The target is a HEPN domain-containing protein, and the binder is a nanobody, whose binding loops are called CDR1, CDR2 and CDR3.

Target sequence: MREEILLYLDRAKKFRRNAEFNFRNNDYDLAMFHIEMAMQLLIKAKLLHLKGYFEKTYSLRKLLSELEDVEGVNDFMKKYRVVLRNLERAYITSRYYFEEFFEDEVEEAFKALSELEEILWRE

Starting nanobody: EVQLVESGGGLVQAGESLRLSCAASGSLSDDAIMGWYRQPPGKQREGVAAITSDGEAYYAESVKGRFAISKANAKNTVYLQMNSLRPEDTAVYYCKVPDALDDYWGQGTQVTVSS

Predicted complex (target, then binder):
Amino acid sequence: MREEILLYLDRAKKFRRNAEFNFRNNDYDLAMFHIEMAMQLLIKAKLLHLKGYFEKTYSLRKLLSELEDVEGVNDFMKKYRVVLRNLERAYITSRYYFEEFFEDEVEEAFKALSELEEILWRE
Amino acid sequence: EVQLVESGGGLVQAGESLRLSCAASGSLSDDAIMGWYRQPPGKQREGVAAITSDGEAYYAESVKGRFAISKANAKNTVYLQMNSLRPEDTAVYYCKVPDALDDYWGQGTQVTVSS
């Protein structure tokens, strides 16, 4: 259990690094995709830590709704509602190269990722 | 814990149609995405189509207007209707349920389109 949580957190860091590489190369769709994967793992690791399980879904908003009792999560969901929707879309569409994303969207998504990590793992 | 079984592949002539099915069993989440990938001979796997639990469909540019993905109500089954088939659609077609850690894949079904 504890080792699996640490593995998820380590993989989230690797996905963040991939997103940073994508961003530097103007591959904004891939950056959004990797940010979504990083965020997904941060949330799933927290669910494992607190509840011992998580739903097998890509939906960041569904996963976060299971953490509503964690301080800051509800405010985070309100603040980043559009970012979360766009990350979920990127998870689907970047696998099929359907949708363009812009630099400012990726910058905001990185900001959201950093804030969520602090809310879930640095309290 | 999720099993995916594809069916409906075969040999057809260009211009004809095929319908693929994928049945999912096991502990599939109600909001899981189900989709299709294909691997053409000598090429990497590529995405073809996906459908969300709400019925929103997504397509690769190469198949838009020719392929249609749908899901069966009350079943964990998705269909890929492939119309106006071309020789370049020849591939092994795989059903997939994506996950951040481990994707679930079917065994694949061969589609061969002769000219």

The site on the target spans helices and loops. It mixes aromatic and aliphatic residues, including Phe33, Met37, Tyr91, Ile92, Tyr96 and Phe98, with the positive charges of Lys44, Lys56, Lys62, Arg89 and Arg95. Numbering runs sequentially along each chain, without an antibody scheme.

All structures here are computed, and each verdict on binding is a prediction from a modeled interface score, not a measurement. Each mutant is compared with the parent sequence, the best design up to that point.

What happens when the nanobody receives Asp31Tyr and Asp99Gln?

Prediction: The mutant is inferior by the score. The changes remove negative charges from CDR1 and CDR3, but neither the start nor the mutant can be placed reliably on the target, so contacts offer no explanation.

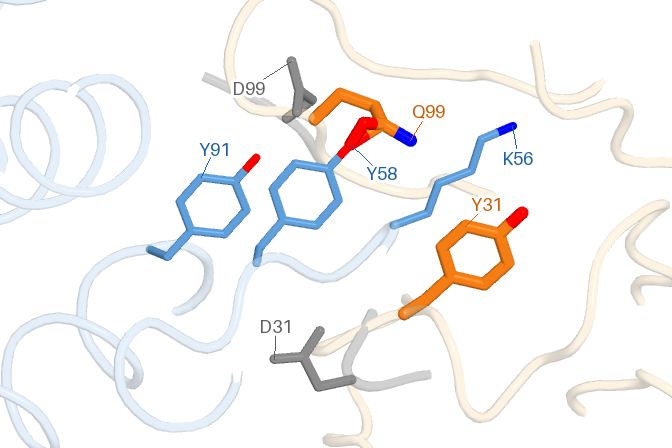
Asp31Tyr and Asp99Gln near target Lys56, Tyr58 and Tyr91, with the parent overlaid on the mutant's pose (old side chains gray, new ones orange, target residues blue). Each close-up shows one of several predicted models, with close polar atoms joined by dashes; the text goes by what most predictions agree on, which may be fewer bonds.

How do Tyr58Val and Asp99Trp fare together?

Prediction: This pair is expected to be damaging. The nanobody loses a ring in CDR2 and trades a charge for a bulky ring in CDR3, and its placement remains uncertain.

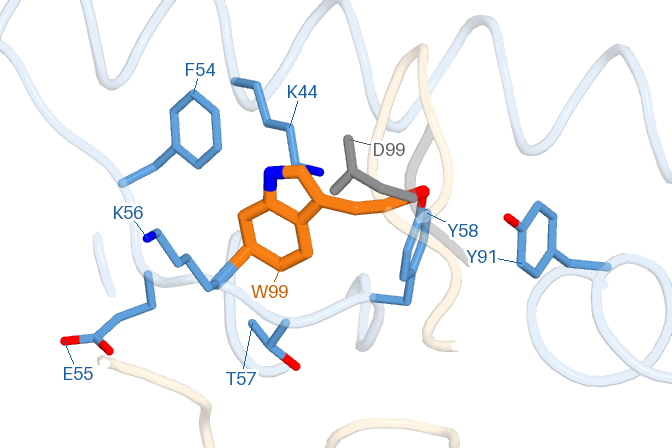
Asp99Trp with target residues including Lys44, Lys56 and Tyr91.

What does Tyr59Asp do?

Prediction: It is tolerated, ranking about level with the parent sequence, and is not kept. An acid replaces a CDR2 ring without producing a dependable binding geometry.

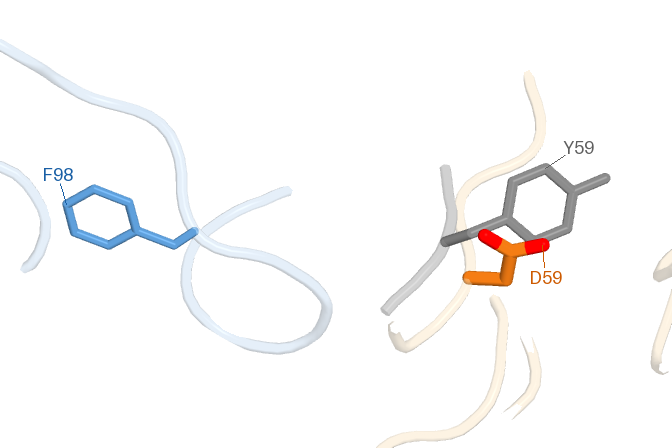
Tyr59Asp with target Phe98.

What is the effect of Ala100Gly?

Prediction: The score is essentially unchanged. Removing this CDR3 methyl group leaves the pose unresolved, and the start remains the parent sequence.

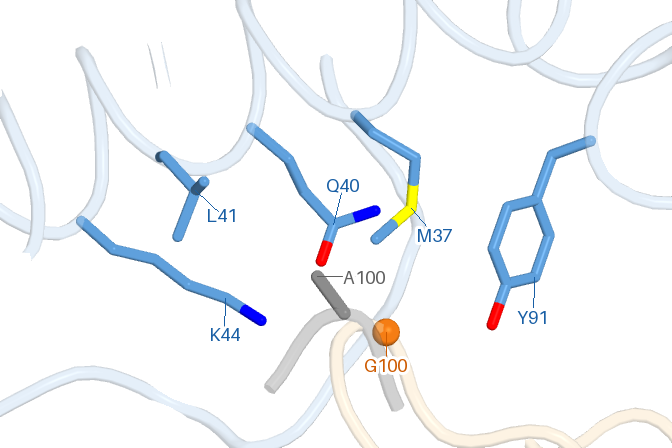
Ala100Gly with target Met37, Gln40, Leu41, Lys44 and Tyr91.

What if Tyr59Asp is combined with Pro98Leu?

Prediction: The mutant is predicted to bind far more tightly and becomes the parent sequence. A credible pose emerges, in which Leu98 of CDR3 rests against target Tyr91 and Arg95, while Asp59 only grazes target Phe98. Since Tyr59Asp alone makes little difference, the leucine appears decisive, by itself or in partnership with the aspartate. It offers a larger nonpolar surface than proline and lifts proline's restriction on the backbone.

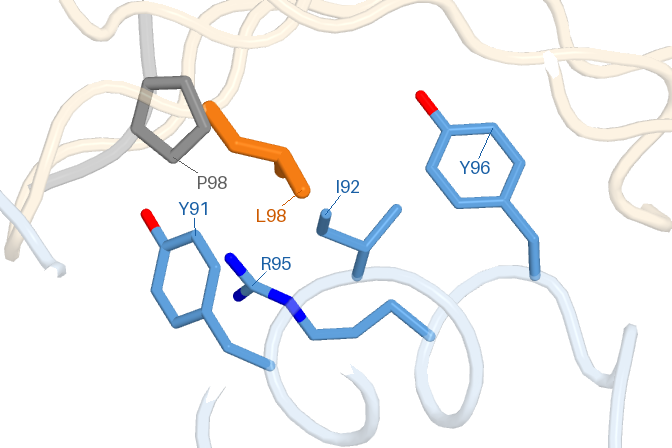
Pro98Leu with target Tyr91, Ile92, Arg95 and Tyr96.

What follows from Ala32Ser together with the reversal Asp59Tyr?

Prediction: The pair is severely damaging, and the pose becomes unreliable again. In the parent sequence, Ala32 of CDR1 has no lasting contact and Asp59 hardly reaches target Phe98, so direct contacts do not explain the loss. Loop shape may be involved, but neither change can be singled out.

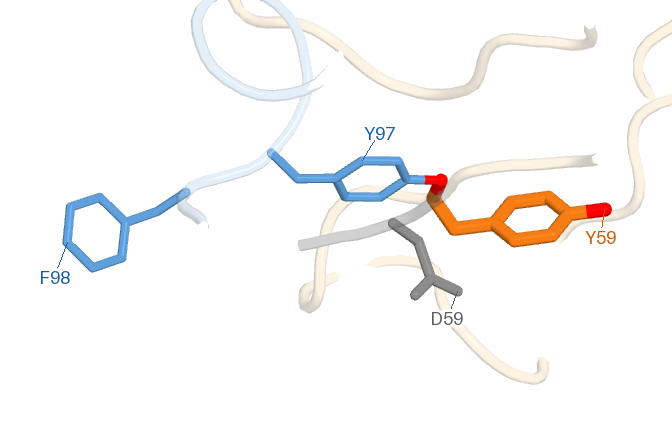
Asp59Tyr with target Tyr97 and Phe98.

How does the nanobody respond to Thr52Val and Asp99Phe?

Prediction: It is predicted to bind much more weakly, with no trustworthy placement. Thr52 of CDR2 only brushes target Ile92, whereas Asp99 lies against target Lys56 and forms a salt bridge with it. Phenylalanine cannot supply that charge pairing, a plausible cause of the loss, although the valine may contribute.

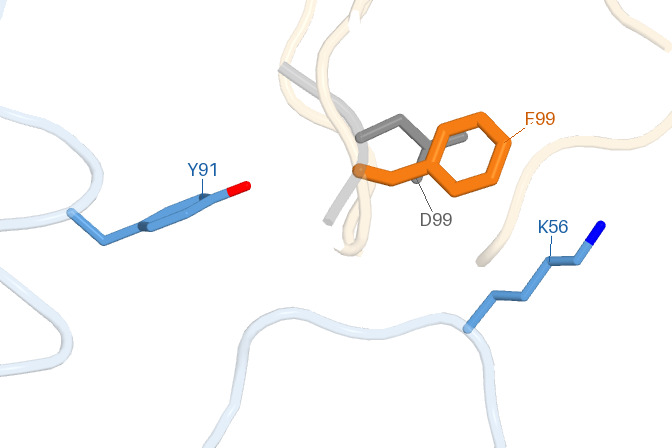
Asp99Phe with target Lys56 and Tyr91.

What comes of Gly35Trp and Glu56Trp?

Prediction: By the score, this mutant is far inferior, and its pose is uncertain. In the parent sequence, Gly35 of CDR1 just reaches target Tyr96, and Glu56 of CDR2 forms a salt bridge with target Arg89. Crowding where there was no side chain, loss of the charge pair, or both could be responsible.

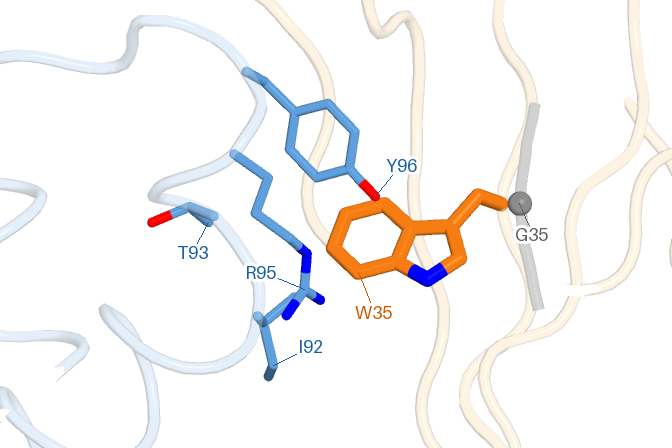
Gly35Trp with target Ile92, Thr93, Arg95 and Tyr96.

What do Asp31Tyr and Ala50Val do together?

Prediction: They are advantageous, and both enter the parent sequence. Asp31 has a hydrogen bond to target Thr57 and a salt bridge to Lys62. Tyr31 instead hydrogen-bonds to target Glu55 and lies against Glu55, Thr57, Tyr58 and Lys62.

In CDR2, Ala50 meets only target Tyr96, while Val50 also reaches Ile92 and Phe98, apparently filling this hydrophobic patch better. Nanobody Thr52 settles against target Ile92, and Leu98 exchanges target Arg95 for Phe33. This mutant alone cannot apportion the gain between the changes.

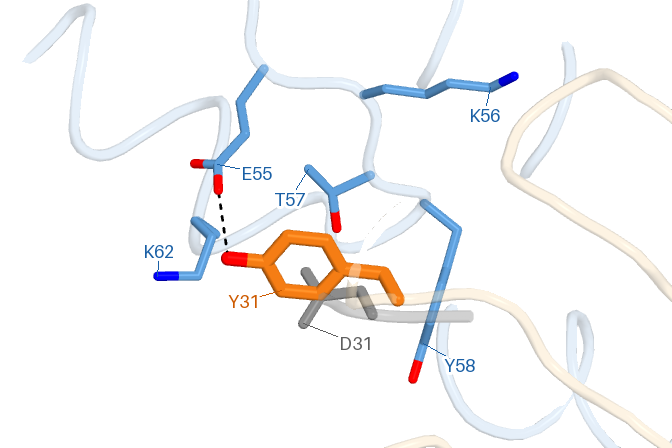
Asp31Tyr with target Glu55, Lys56, Thr57, Tyr58 and Lys62.

How does a mutant with Tyr31Phe and Ala100Glu compare?

Prediction: It is expected to bind far more weakly. Lacking the hydroxyl, Phe31 loses the hydrogen bond to target Glu55, along with the packing against Tyr58 and Lys62. Glu100 keeps alanine's backbone hydrogen bond to target Tyr91 and adds a salt bridge to Lys44. However, nanobody Ser29 and Asp99 lose their packing against target Lys56, as does Leu101 against target Gln40. A new charge pair evidently need not offset losses around it.

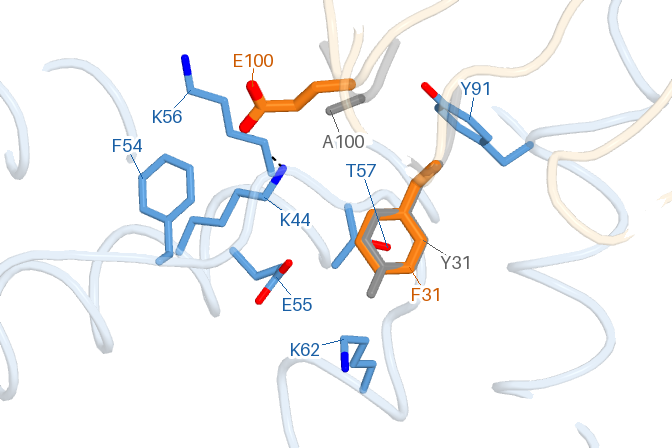
Ala100Glu and Tyr31Phe with target residues including Lys44, Glu55, Lys62 and Tyr91.

What happens with the single reversal Val50Ala?

Prediction: The change is strongly damaging. Alanine still touches target Tyr96 and Phe98, but both it and nanobody Thr52 lose target Ile92, and Ser29 disengages from target Lys56. New contacts from CDR3 to target Arg95 and Tyr96 do not compensate. Valine therefore matters in its own right, probably because its branches fill the hydrophobic patch.

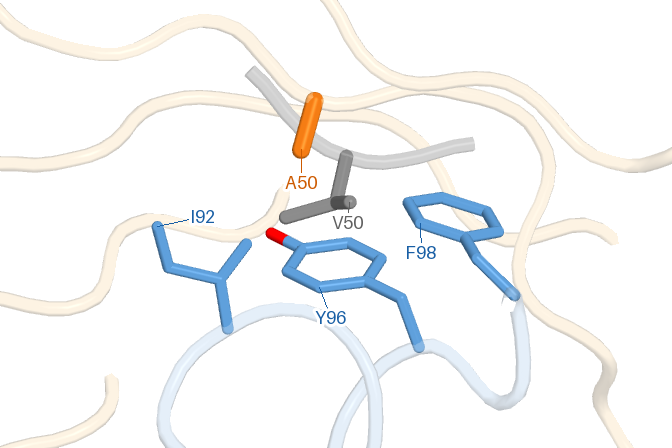
Val50Ala with target Ile92, Tyr96 and Phe98.

What does Ala100Gly do in the present parent sequence?

Prediction: Here it is advantageous, and it is carried forward. Glycine gives up alanine's packing against target Lys56 and Thr57 but retains the backbone hydrogen bond to Tyr91. Neighboring Leu101 now reaches target Lys44, although Ser29 loses its hydrogen bond to the target Lys56 backbone. Glycine's flexibility may let CDR3 seat itself better. The same change is neutral in the starting nanobody, so its value depends on the surrounding sequence.

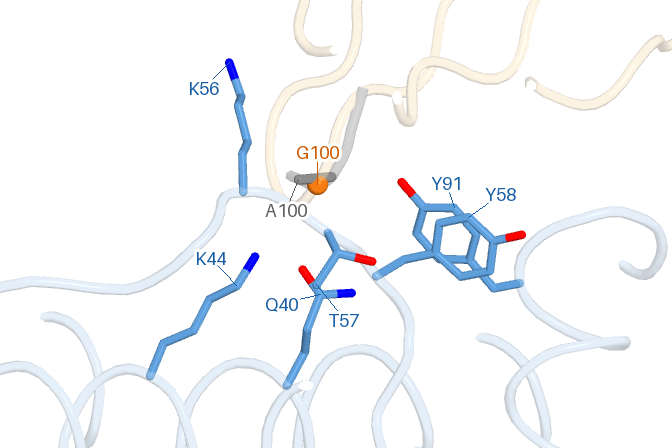
Ala100Gly with target residues including Lys44, Lys56, Thr57 and Tyr91.

How does Gly100Ser fare?

Prediction: Serine is tolerated, with no clear gain, so glycine stays. The backbone bond to target Tyr91 persists, and serine adds a hydrogen bond to Lys44 and contact with Lys56. Nanobody Tyr31 also gains packing, but Asp99 and Leu101 lose theirs against target Lys56 and Lys44, respectively. The gains and losses seem to cancel.

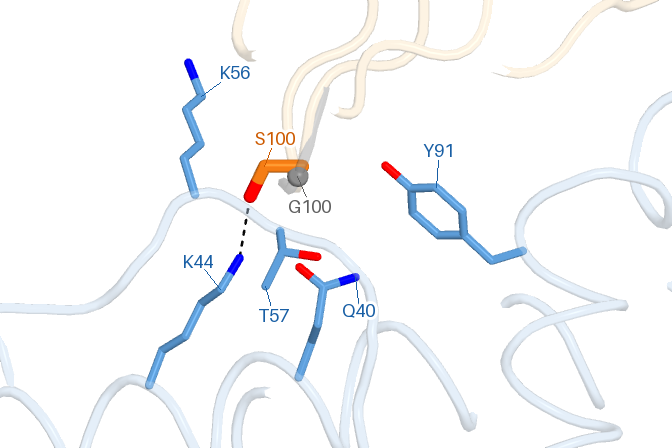
Gly100Ser with target Gln40, Lys44, Lys56, Thr57 and Tyr91.

What is the result of Asp99Leu?

Prediction: Much weaker binding is expected. Leucine is similar to aspartate in shape but uncharged, and it merely skims target Tyr91 instead of forming the salt bridge with Lys56. Hydrogen bonds from nanobody Tyr31 to target Glu55 and from nanobody Tyr37 to the target Arg95 backbone also disappear. The charge pair may help hold the wider interface in place.

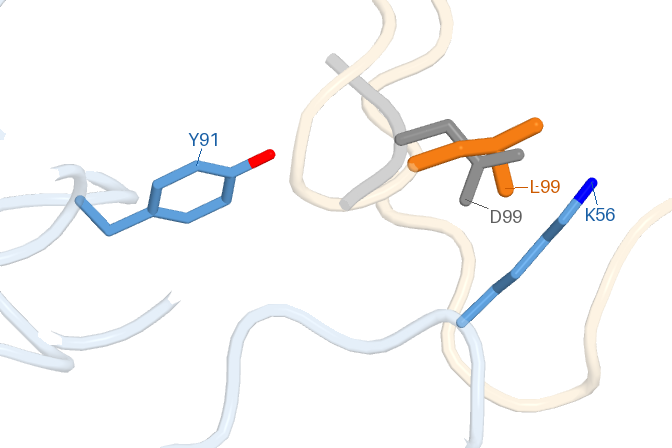
Asp99Leu with target Lys56 and Tyr91.

What about Val50Trp?

Prediction: The mutant is far inferior by the score and cannot be placed with confidence. Valine sits against target Tyr96 and Phe98, where tryptophan's double ring probably lacks room.

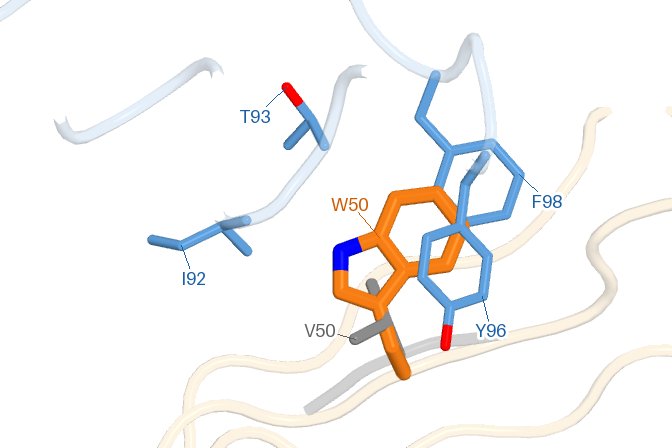
Val50Trp, overlaid on the parent's pose, with target Ile92, Thr93, Tyr96 and Phe98.

How does Leu98Ile affect the design?

Prediction: It is highly damaging. Isoleucine keeps contact with target Tyr91 but meets Arg95 in place of Phe33, and nanobody Leu101 loses target Lys44. The two side chains are isomers, so shape is the likely cause: branching nearer the backbone may put target Phe33 out of reach and shift the loop.

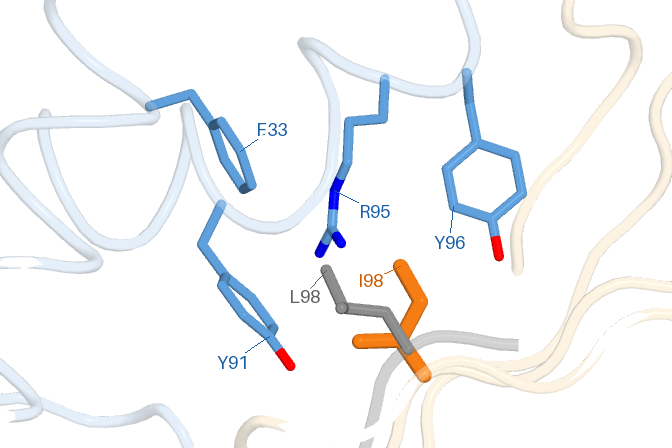
Leu98Ile with target Phe33, Tyr91, Arg95 and Tyr96.

What if Leu98Val is paired with Tyr104Gly?

Prediction: This mutant is predicted to bind far more weakly. The shorter valine retains target Tyr91 but loses Phe33. Also in CDR3, Gly104 gives up tyrosine's faint contact with target Lys56, and Leu101 parts from target Gln40. The result fits a preference for leucine at position 98, though removing the tyrosine ring could also unsettle the loop.

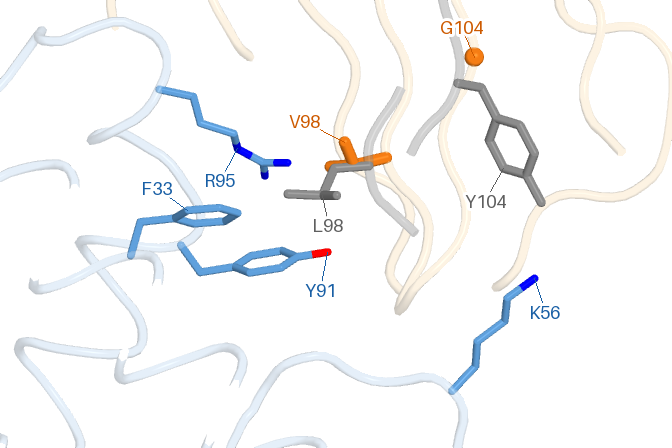
Leu98Val and Tyr104Gly with target Phe33, Lys56, Tyr91 and Arg95.

What does Val50Ile do?

Prediction: By the score, it is far inferior. Isoleucine keeps target Tyr96 and Phe98 and adds Ile92, yet nanobody Leu98 loses target Phe33. The extra carbon may shift the nanobody enough to spoil packing elsewhere.

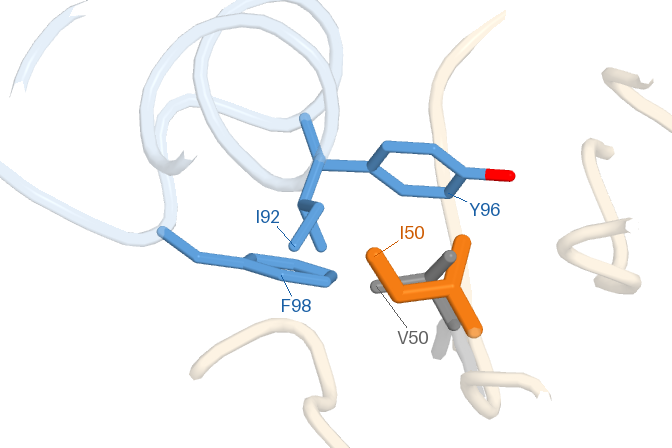
Val50Ile with target Ile92, Tyr96 and Phe98.

How do Ser29Tyr and Leu101Asn fare together?

Prediction: They are severely damaging, leaving no reliable pose. In the parent sequence, Ser29 of CDR1 touches target Lys56, and Leu101 nestles among target Tyr8, Met37, Gln40, Leu41 and Lys44. Polar asparagine probably suits that partly hydrophobic surface poorly, but the bulky tyrosine could also be at fault.

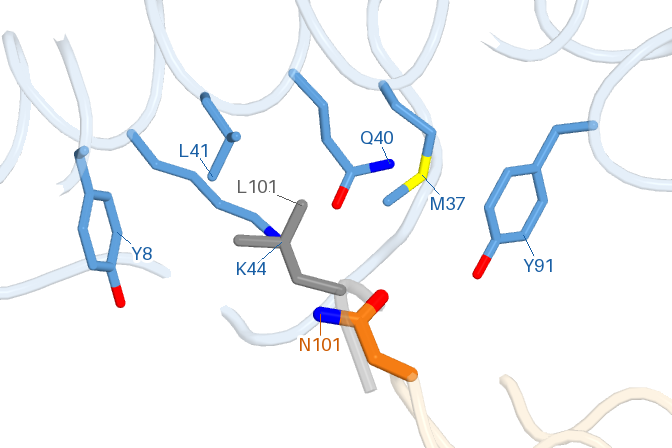
Leu101Asn with target residues including Tyr8, Met37, Gln40, Leu41 and Lys44.

Which design ranks best overall?

It carries Asp31Tyr, Ala50Val, Tyr59Asp, Pro98Leu and Ala100Gly. It is predicted to bind far more tightly than the start, through a confidently modeled interface.

Final nanobody: EVQLVESGGGLVQAGESLRLSCAASGSLSDYAIMGWYRQPPGKQREGVAVITSDGEAYDAESVKGRFAISKANAKNTVYLQMNSLRPEDTAVYYCKVLDGLDDYWGQGTQVTVSS

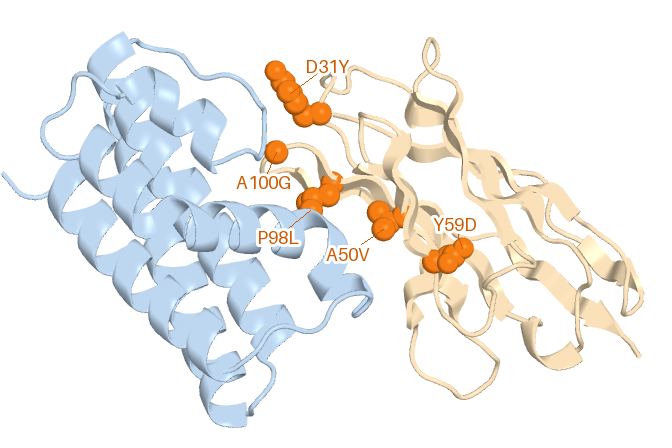
The final complex, with the target pale blue, the nanobody pale orange and side chains that differ from the start as orange spheres.

What does this target want from a binder?

The predictions favor a CDR3 that combines fitted nonpolar side chains with negative charge. Leu98 meets target Phe33 and Tyr91, and Leu101 covers the surface around target Met37 and Leu41. Between them, glycine or serine suits position 100, whose backbone bonds to target Tyr91. Nanobody Asp99 and Asp102 pair with target Lys56, Asp103 with target Arg95, and Glu56 of CDR2 with target Arg89, though only Asp99 is tested on its own.

They also favor valine at nanobody position 50, against target Tyr96 and Phe98, and, less certainly, tyrosine at 31, bonded to target Glu55. Nanobody Ile33, Tyr37, Thr52 and Tyr58 add modeled contacts around target Ile92 and Tyr96. The predictions argue against removing the charge at 99, substituting isoleucine or probably valine at 98, and making position 50 either smaller or larger. An added local contact is no guarantee of improvement when the rest of the interface shifts.